Mutational analysis of an antibody Fv against a CR-type domain

The surface covered by the binder lay on the loops of a CR-type domain-containing protein from a candidate division Zixibacteria bacterium. It was rich in lysine and arginine, interspersed with glutamates and exposed aromatic side chains.

Target sequence: MAMKIEIVERSGNAVVVECGSCRGTGESRHKRFCKACNGTGHVTLMCESEEIPIVSCSSCHGTGESQELVYCRACQGVGVVPAYGKYKIRKVERVD

Starting Fv: VH: QVQLQESGPGLVKPSETLSLTCTVSGGSIRNYIWSWIRQPPGKGLEWIGYITSNGRALYNPSLRSRVTISVDTSKNQFSLKLSSVTAADTAVYYCARVLYDGVSMGDAFDIWGQGTMVTVSS VL: DIQMTQSPSSLSASVGDRVTITCQASQDIDKYLNWYQQKPGKAPKLLIYDATNLQTGVPSRFSGSGSGTDFTFTISSLQPEDIATYYCQQGYDAPLTFGLGTKVDIK

All structures and binding changes described here were computational predictions, not experimental observations. Residues were numbered sequentially along each chain, with binder positions marked VH or VL. In the starting Fv, which served as the initial working design, CDR-H2 lay against target Phe33, CDR-H3 reached target Lys35 and Tyr71, and CDR-L3 ran along target His30 to Arg32.

The first mutant carried VH p.Gly106Glu, at a CDR-H3 glycine whose backbone hydrogen-bonded to target Lys35. It underperformed the working design in silico by a wide margin, and no reliable complex was obtained. Despite the nearby positive charges, the loop probably could not accommodate glutamate here.

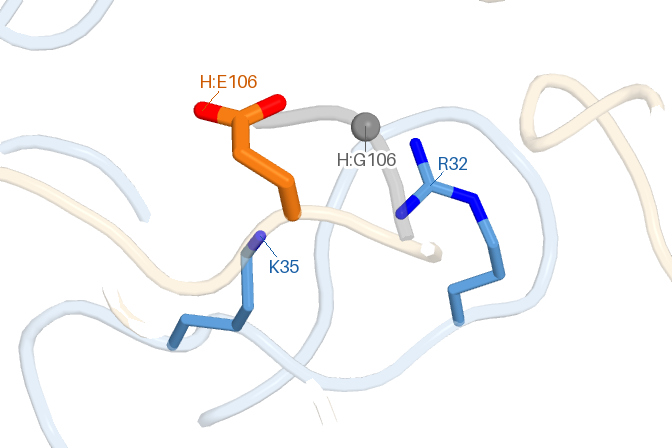
VH p.Gly106Glu is overlaid on the earlier pose, with the old residue in gray, the new side chain in orange and target Arg32 and Lys35 in blue. In every panel, a dashed line is a polar contact in that particular model; the text counts only contacts that most of the models share.

In CDR-H2, VH p.Thr52Ile/p.Ser53Tyr replaced a threonine resting against target Phe33 and Asn38 and a serine hydrogen-bonded to that asparagine. The pair outperformed the starting Fv in silico and became the working design. VH Ile52 kept the threonine's contacts and added target Gly39 and Thr40, while VH Tyr53 lay over target Thr40 and Val92 and hydrogen-bonded to Glu93. The larger side chains plausibly filled unused space, although their contributions could not be separated.

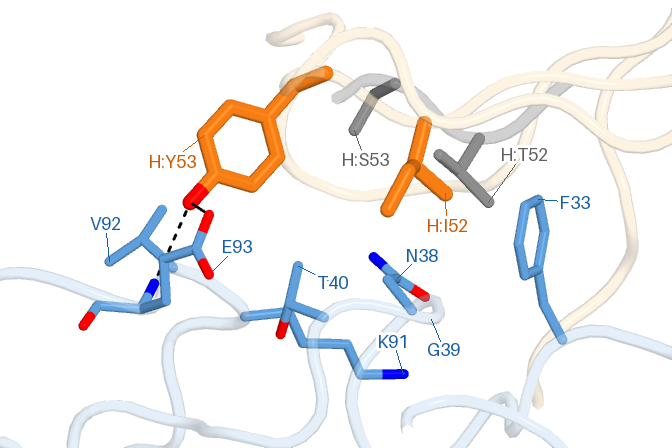
VH p.Thr52Ile/p.Ser53Tyr is shown with target Phe33, Asn38 to Thr40 and Lys91 to Glu93.

VH p.Tyr100Glu altered a CDR-H3 tyrosine that touched target Lys35, Ala36, Tyr71 and Lys91 and hydrogen-bonded to the backbone of Gln76. This mutant severely underperformed in silico and could not be placed with confidence. The neighbouring lysines may not have compensated for the cost of stripping water from a carboxylate.

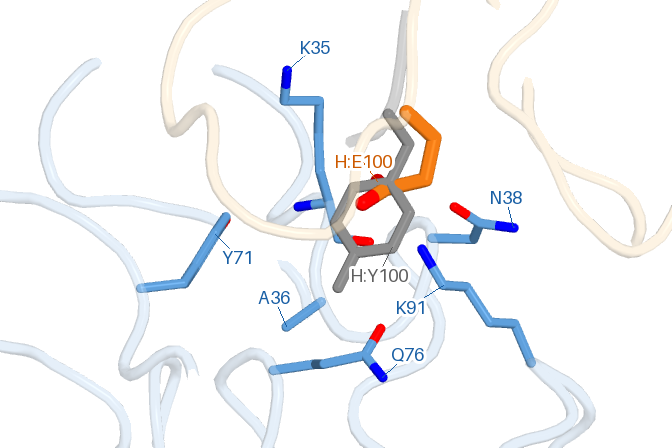
VH p.Tyr100Glu is overlaid on the earlier pose near target Lys35, Tyr71, Gln76 and Lys91.

VH p.Ile52Phe/VL p.Leu96Gly changed the isoleucine covering target Phe33 and Asn38 to Thr40, along with a CDR-L3 leucine that grazed target Arg32. In silico, the combination greatly underperformed the working design. With no dependable structure, the cause remained open: the ring may have been too bulky, or the glycine may have left CDR-L3 unsupported.

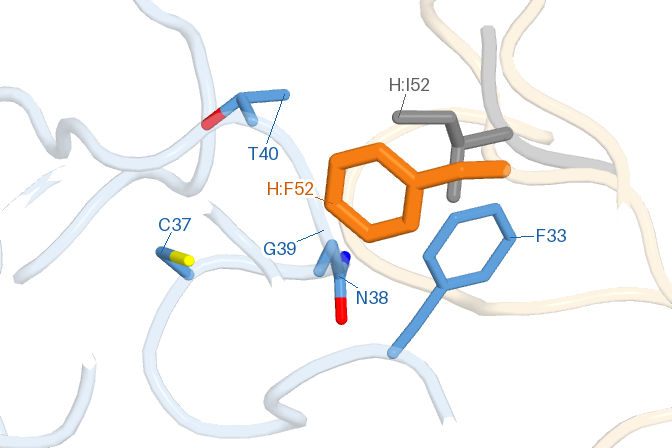
VH p.Ile52Phe is overlaid on the earlier pose beside target Phe33 and Cys37 to Thr40.

The same isoleucine was changed in VH p.Ile52Leu/p.Val103Ala, together with a CDR-H3 valine that touched target Arg73 and shared a backbone hydrogen bond with Tyr71. The mutant underperformed in silico. VH Leu52 reached only target Phe33 and Gly39, VH Ala103 made no stable contact, and VH Tyr53 lost its contact with target Val92. Looser packing at either site could have been responsible.

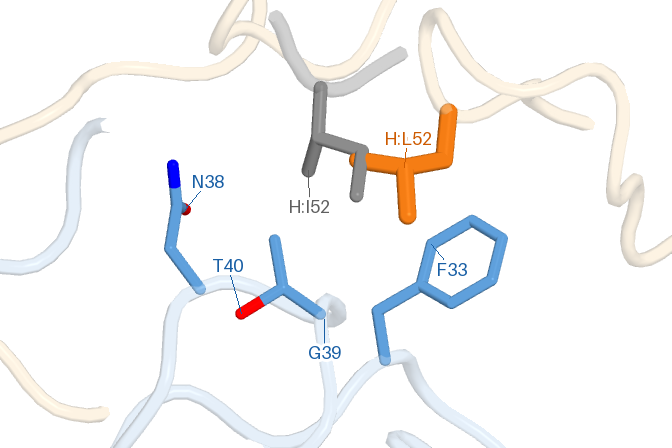
VH p.Ile52Leu is shown with target Phe33, Asn38, Gly39 and Thr40.

Two partners of target Arg32 were replaced in VH p.Asp107Asn/VL p.Tyr92Pro. The CDR-H3 aspartate formed a salt bridge with it, while the CDR-L3 tyrosine bonded to it through the backbone and also touched target His30. The pair underperformed heavily in silico, yielding no credible binding mode. Loss of the charge, distortion of the loop by proline, or both were plausible causes.

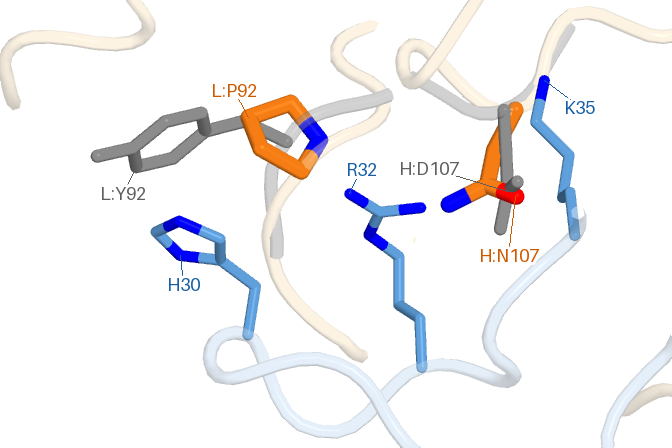
VH p.Asp107Asn/VL p.Tyr92Pro is overlaid on the earlier pose with target His30, Arg32 and Lys35.

VH p.Tyr53Val/VL p.Ala94Phe exchanged the tyrosine spanning target Thr40, Val92 and Glu93, and a CDR-L3 alanine that touched target Lys31 and bonded to the His30 backbone. These mutations together underperformed in silico. VH Val53 touched only target Glu93, and VL Phe94 merely brushed target His30 to Arg32, without the backbone bond. Both sites appeared to fit less closely.

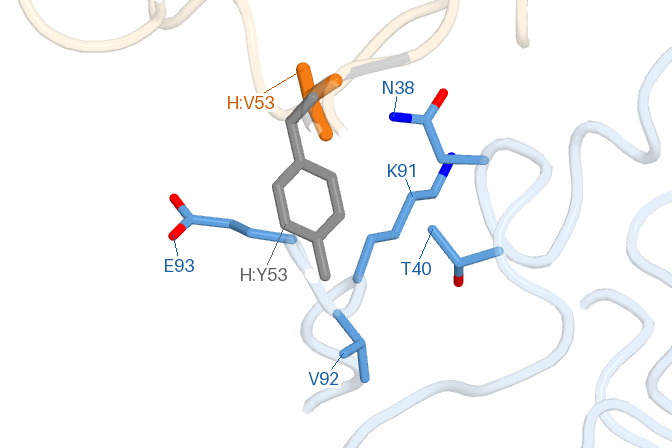
VH p.Tyr53Val is shown with target Asn38, Thr40 and Lys91 to Glu93.

In VH p.Ile33Asn/p.Leu58Asp, both original residues lay against target Phe33, with the CDR-H1 isoleucine also meeting Asn38 and the CDR-H2 leucine meeting Arg32. The result underperformed by a large margin in silico, and its placement was uncertain. Polar groups probably made poor neighbours for the phenyl ring, and target Glu27 may have repelled the aspartate.

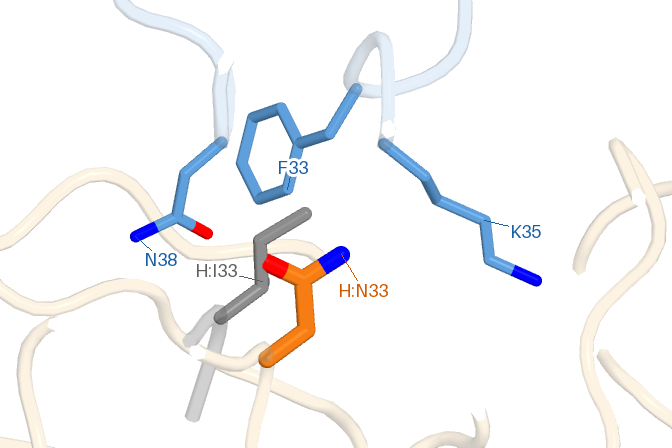
VH p.Ile33Asn is shown with target Phe33, Lys35 and Asn38.

VH p.Tyr50Trp/p.Tyr100Leu replaced a CDR-H2 tyrosine that contacted target Phe33 and bonded to its backbone, as well as the CDR-H3 tyrosine among target Lys35, Tyr71, Gln76 and Lys91. It greatly underperformed in silico, and no trustworthy complex emerged. Both hydrogen-bonding hydroxyls were gone and tryptophan may have crowded the site, but neither mutation could be blamed alone.

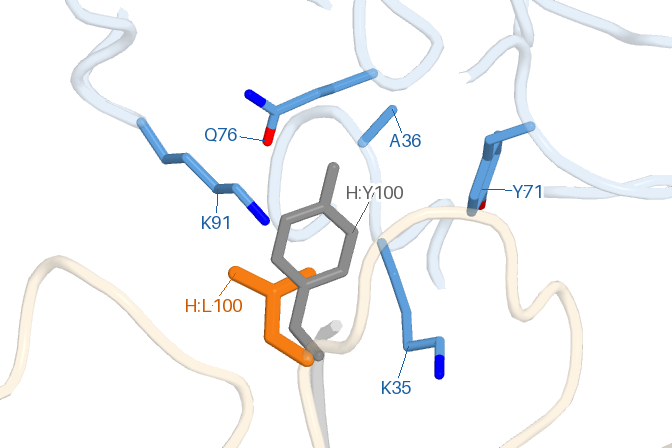
VH p.Tyr100Leu is overlaid on the earlier pose near target Lys35, Tyr71, Gln76 and Lys91.

VH p.Leu58Ile moved the branch point of the side chain lying against target Arg32 and Phe33. It roughly matched the working design in silico and was not retained. VH Ile58 kept both contacts, although VH Ile33 and Ile52 lost touch with target Asn38. The exact aliphatic shape at this position seemed to matter little.

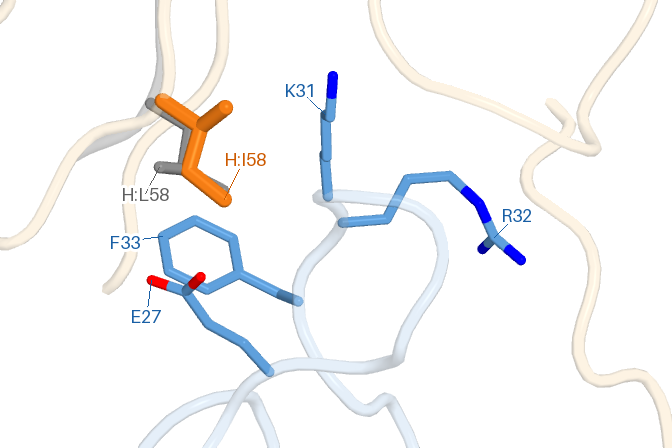
VH p.Leu58Ile is shown with target Glu27 and Lys31 to Phe33.

In CDR-L3, VL p.Gly91Asp added an acidic side chain to a residue whose backbone bonded to target Arg32. The mutant underperformed in silico. That bond survived, but the hydrogen bonds from VL Tyr32 to target Leu69 and from VL Ala94 to target His30 disappeared. The aspartate formed no salt bridge and may instead have displaced the surrounding loops.

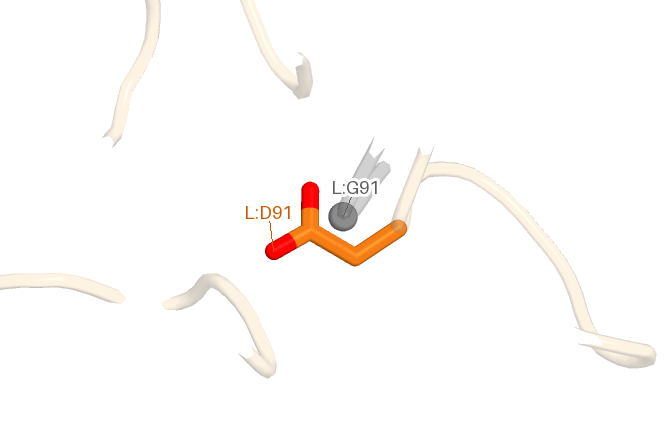
VL p.Gly91Asp is shown with no target residue close enough to be drawn.

VH p.Leu58Lys/p.Met105Pro changed the leucine beside target Arg32 and Phe33 and a CDR-H3 methionine that touched target Glu65 and Leu69 to Tyr71, its backbone bonding to Arg32. Performance in silico was about level with the working design, which was kept. VH Lys58 formed a salt bridge with target Glu27, whereas VH Pro105 preserved the backbone bond but lost target Glu65 and Val70. A gain and a loss may have cancelled.

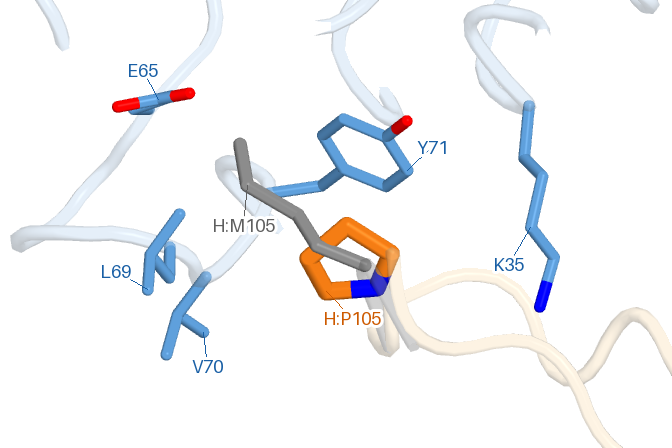
VH p.Met105Pro is shown with target Lys35, Glu65 and Leu69 to Tyr71.

VL p.Leu96Tyr enlarged the leucine that lightly touched target Arg32. In silico, it underperformed the working design. The tyrosine's own contact was equally marginal, but VH Asp107 lost its salt bridge to target Arg32, and VL Asp93 lost contact with target His30. The effect was probably indirect, arising from extra bulk where VH and VL met.

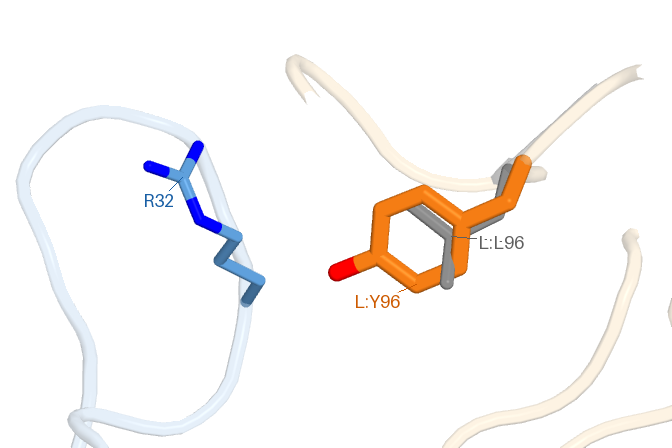
VL p.Leu96Tyr is shown with target Arg32.

VH p.Tyr53Ala/p.Gly106Asn replaced the tyrosine contacting target Thr40, Val92 and Glu93 and the glycine bonded to target Lys35. This pair underperformed in silico. VH Ala53 had no persistent contact, and VH Asn54 lost its hydrogen bond to target Glu93, while VH Asn106 kept the backbone bond. The pattern pointed toward the missing tyrosine without excluding a cost from the new asparagine.

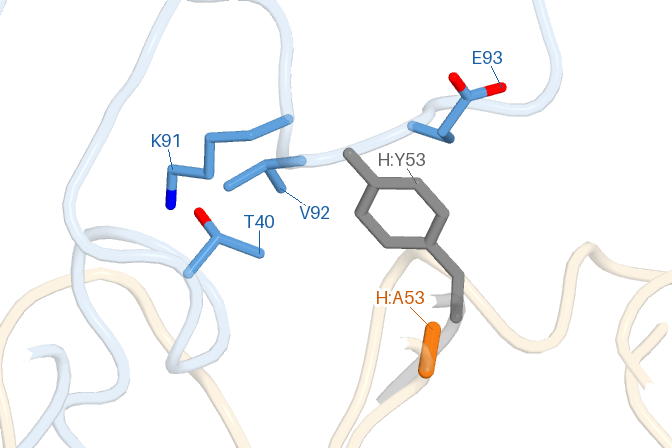
VH p.Tyr53Ala is shown with target Thr40 and Lys91 to Glu93.

In VH p.Asp107Asn/VL p.Gly91Lys, both original residues engaged target Arg32, the aspartate by a salt bridge and the glycine through its backbone. The mutant severely underperformed in silico and gave no reliable arrangement of the complex. Removing an acid while adding a base probably made the site unwelcoming to arginine, although the lysine's bulk could also have contributed.

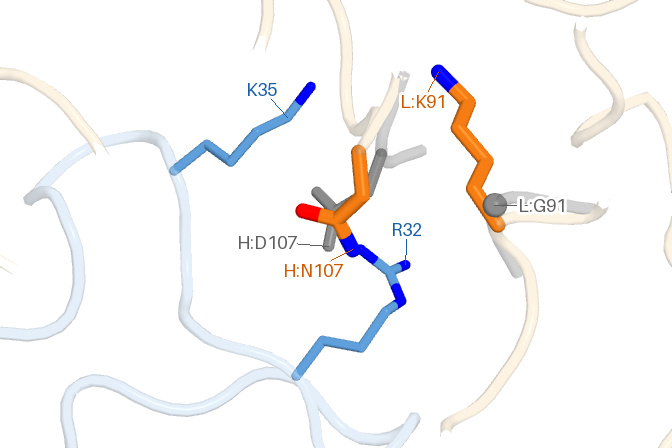
VH p.Asp107Asn/VL p.Gly91Lys is overlaid on the earlier pose with target Arg32 and Lys35.

VH p.Leu58Lys was then made alone, at the leucine touching target Arg32 and Phe33. It outperformed the working design in silico and was carried forward. The lysine kept those contacts, reached target Lys31 and formed a salt bridge with Glu27; VL Asp93 also gained a salt bridge to target Lys31. Lysine's hydrocarbon stem apparently stood in for leucine while its tip added a charge pair. This suggested that VH p.Met105Pro had earlier masked the benefit.

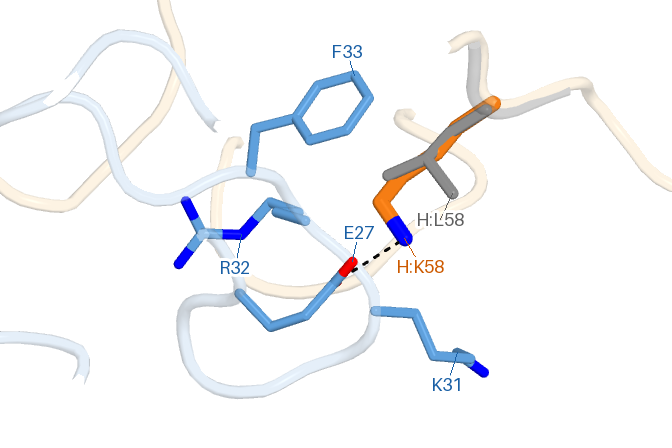
VH p.Leu58Lys is shown with target Glu27 and Lys31 to Phe33.

VH p.Tyr100Asn/VL p.Asp93Ser replaced the tyrosine contacting target Lys35, Ala36, Tyr71, Gln76 and Lys91, and the CDR-L3 aspartate that touched target His30 and paired with Lys31. The mutant outperformed the working design in silico, and both mutations were retained. VH Asn100 hydrogen-bonded to target Asn38, Lys91 and the Lys35 backbone, while VL Ser93 traded the salt bridge for a bond to the target His30 backbone. Well-placed neutral polar groups seemed to outweigh the lost contacts, though neither mutation was tested alone.

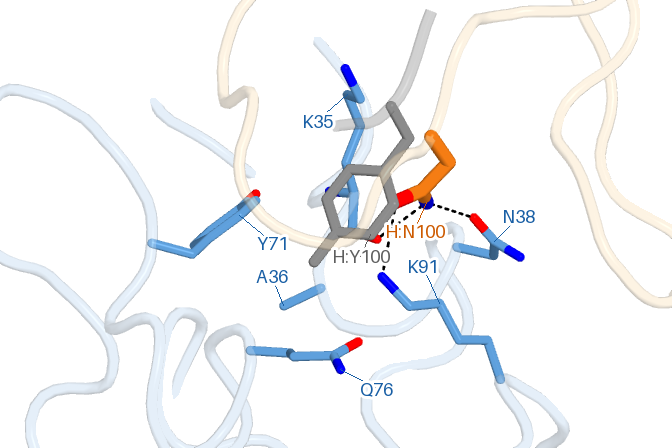
VH p.Tyr100Asn is shown with target Lys35, Ala36, Asn38, Tyr71, Gln76 and Lys91.

The best design overall thus combined VH p.Thr52Ile/p.Ser53Tyr/p.Leu58Lys/p.Tyr100Asn with VL p.Asp93Ser. It far outperformed the starting Fv in silico, and its interface was predicted with confidence.

Final Fv: VH: QVQLQESGPGLVKPSETLSLTCTVSGGSIRNYIWSWIRQPPGKGLEWIGYIIYNGRAKYNPSLRSRVTISVDTSKNQFSLKLSSVTAADTAVYYCARVLNDGVSMGDAFDIWGQGTMVTVSS VL: DIQMTQSPSSLSASVGDRVTITCQASQDIDKYLNWYQQKPGKAPKLLIYDATNLQTGVPSRFSGSGSGTDFTFTISSLQPEDIATYYCQQGYSAPLTFGLGTKVDIK

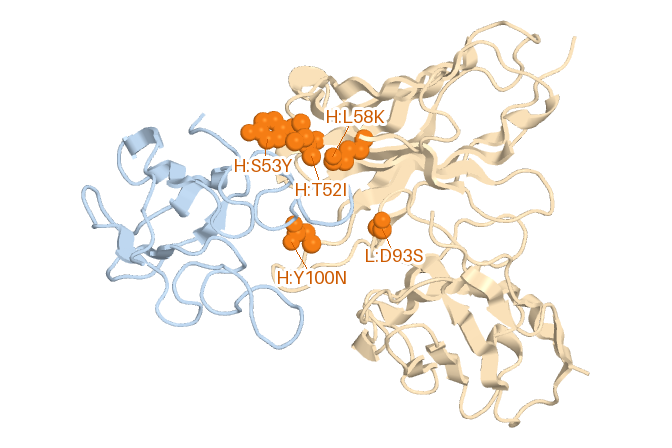
The final complex is shown with the target in pale blue, the binder in pale orange and the side chains that differ from the start as orange spheres.

Taken together, the predictions favored a binder that surrounded target Phe33 with nonpolar surface from VH Ile33, Tyr50 and Ile52, and extended a tyrosine from VH position 53 toward target Thr40, Val92 and Glu93. At the edge of this patch they favored a long basic side chain, with VH Lys58 joining VH Arg56 in covering the ring and pairing with target Glu27. Target Arg32 was best served by the acidic VH Asp107 and by backbone bonds from VH Met105, VL Gly91 and VL Tyr92, while the CDR-H3 backbone held target Lys35. Hydrophobic VH Val103 and Met105 covered the loop around target Tyr71, and small, neutral hydrogen-bonding residues at VH position 100 and VL position 93 were favored as a pair.

The predictions disfavored adding acids simply because basic target residues lay nearby, as at VH positions 100 and 106 and VL position 91. They also disfavored tyrosine at VL position 96 and, on the less direct evidence of double mutants, shrinking VH Tyr53, reshaping VH Ile52, placing short polar residues against target Phe33 or neutralizing VH Asp107.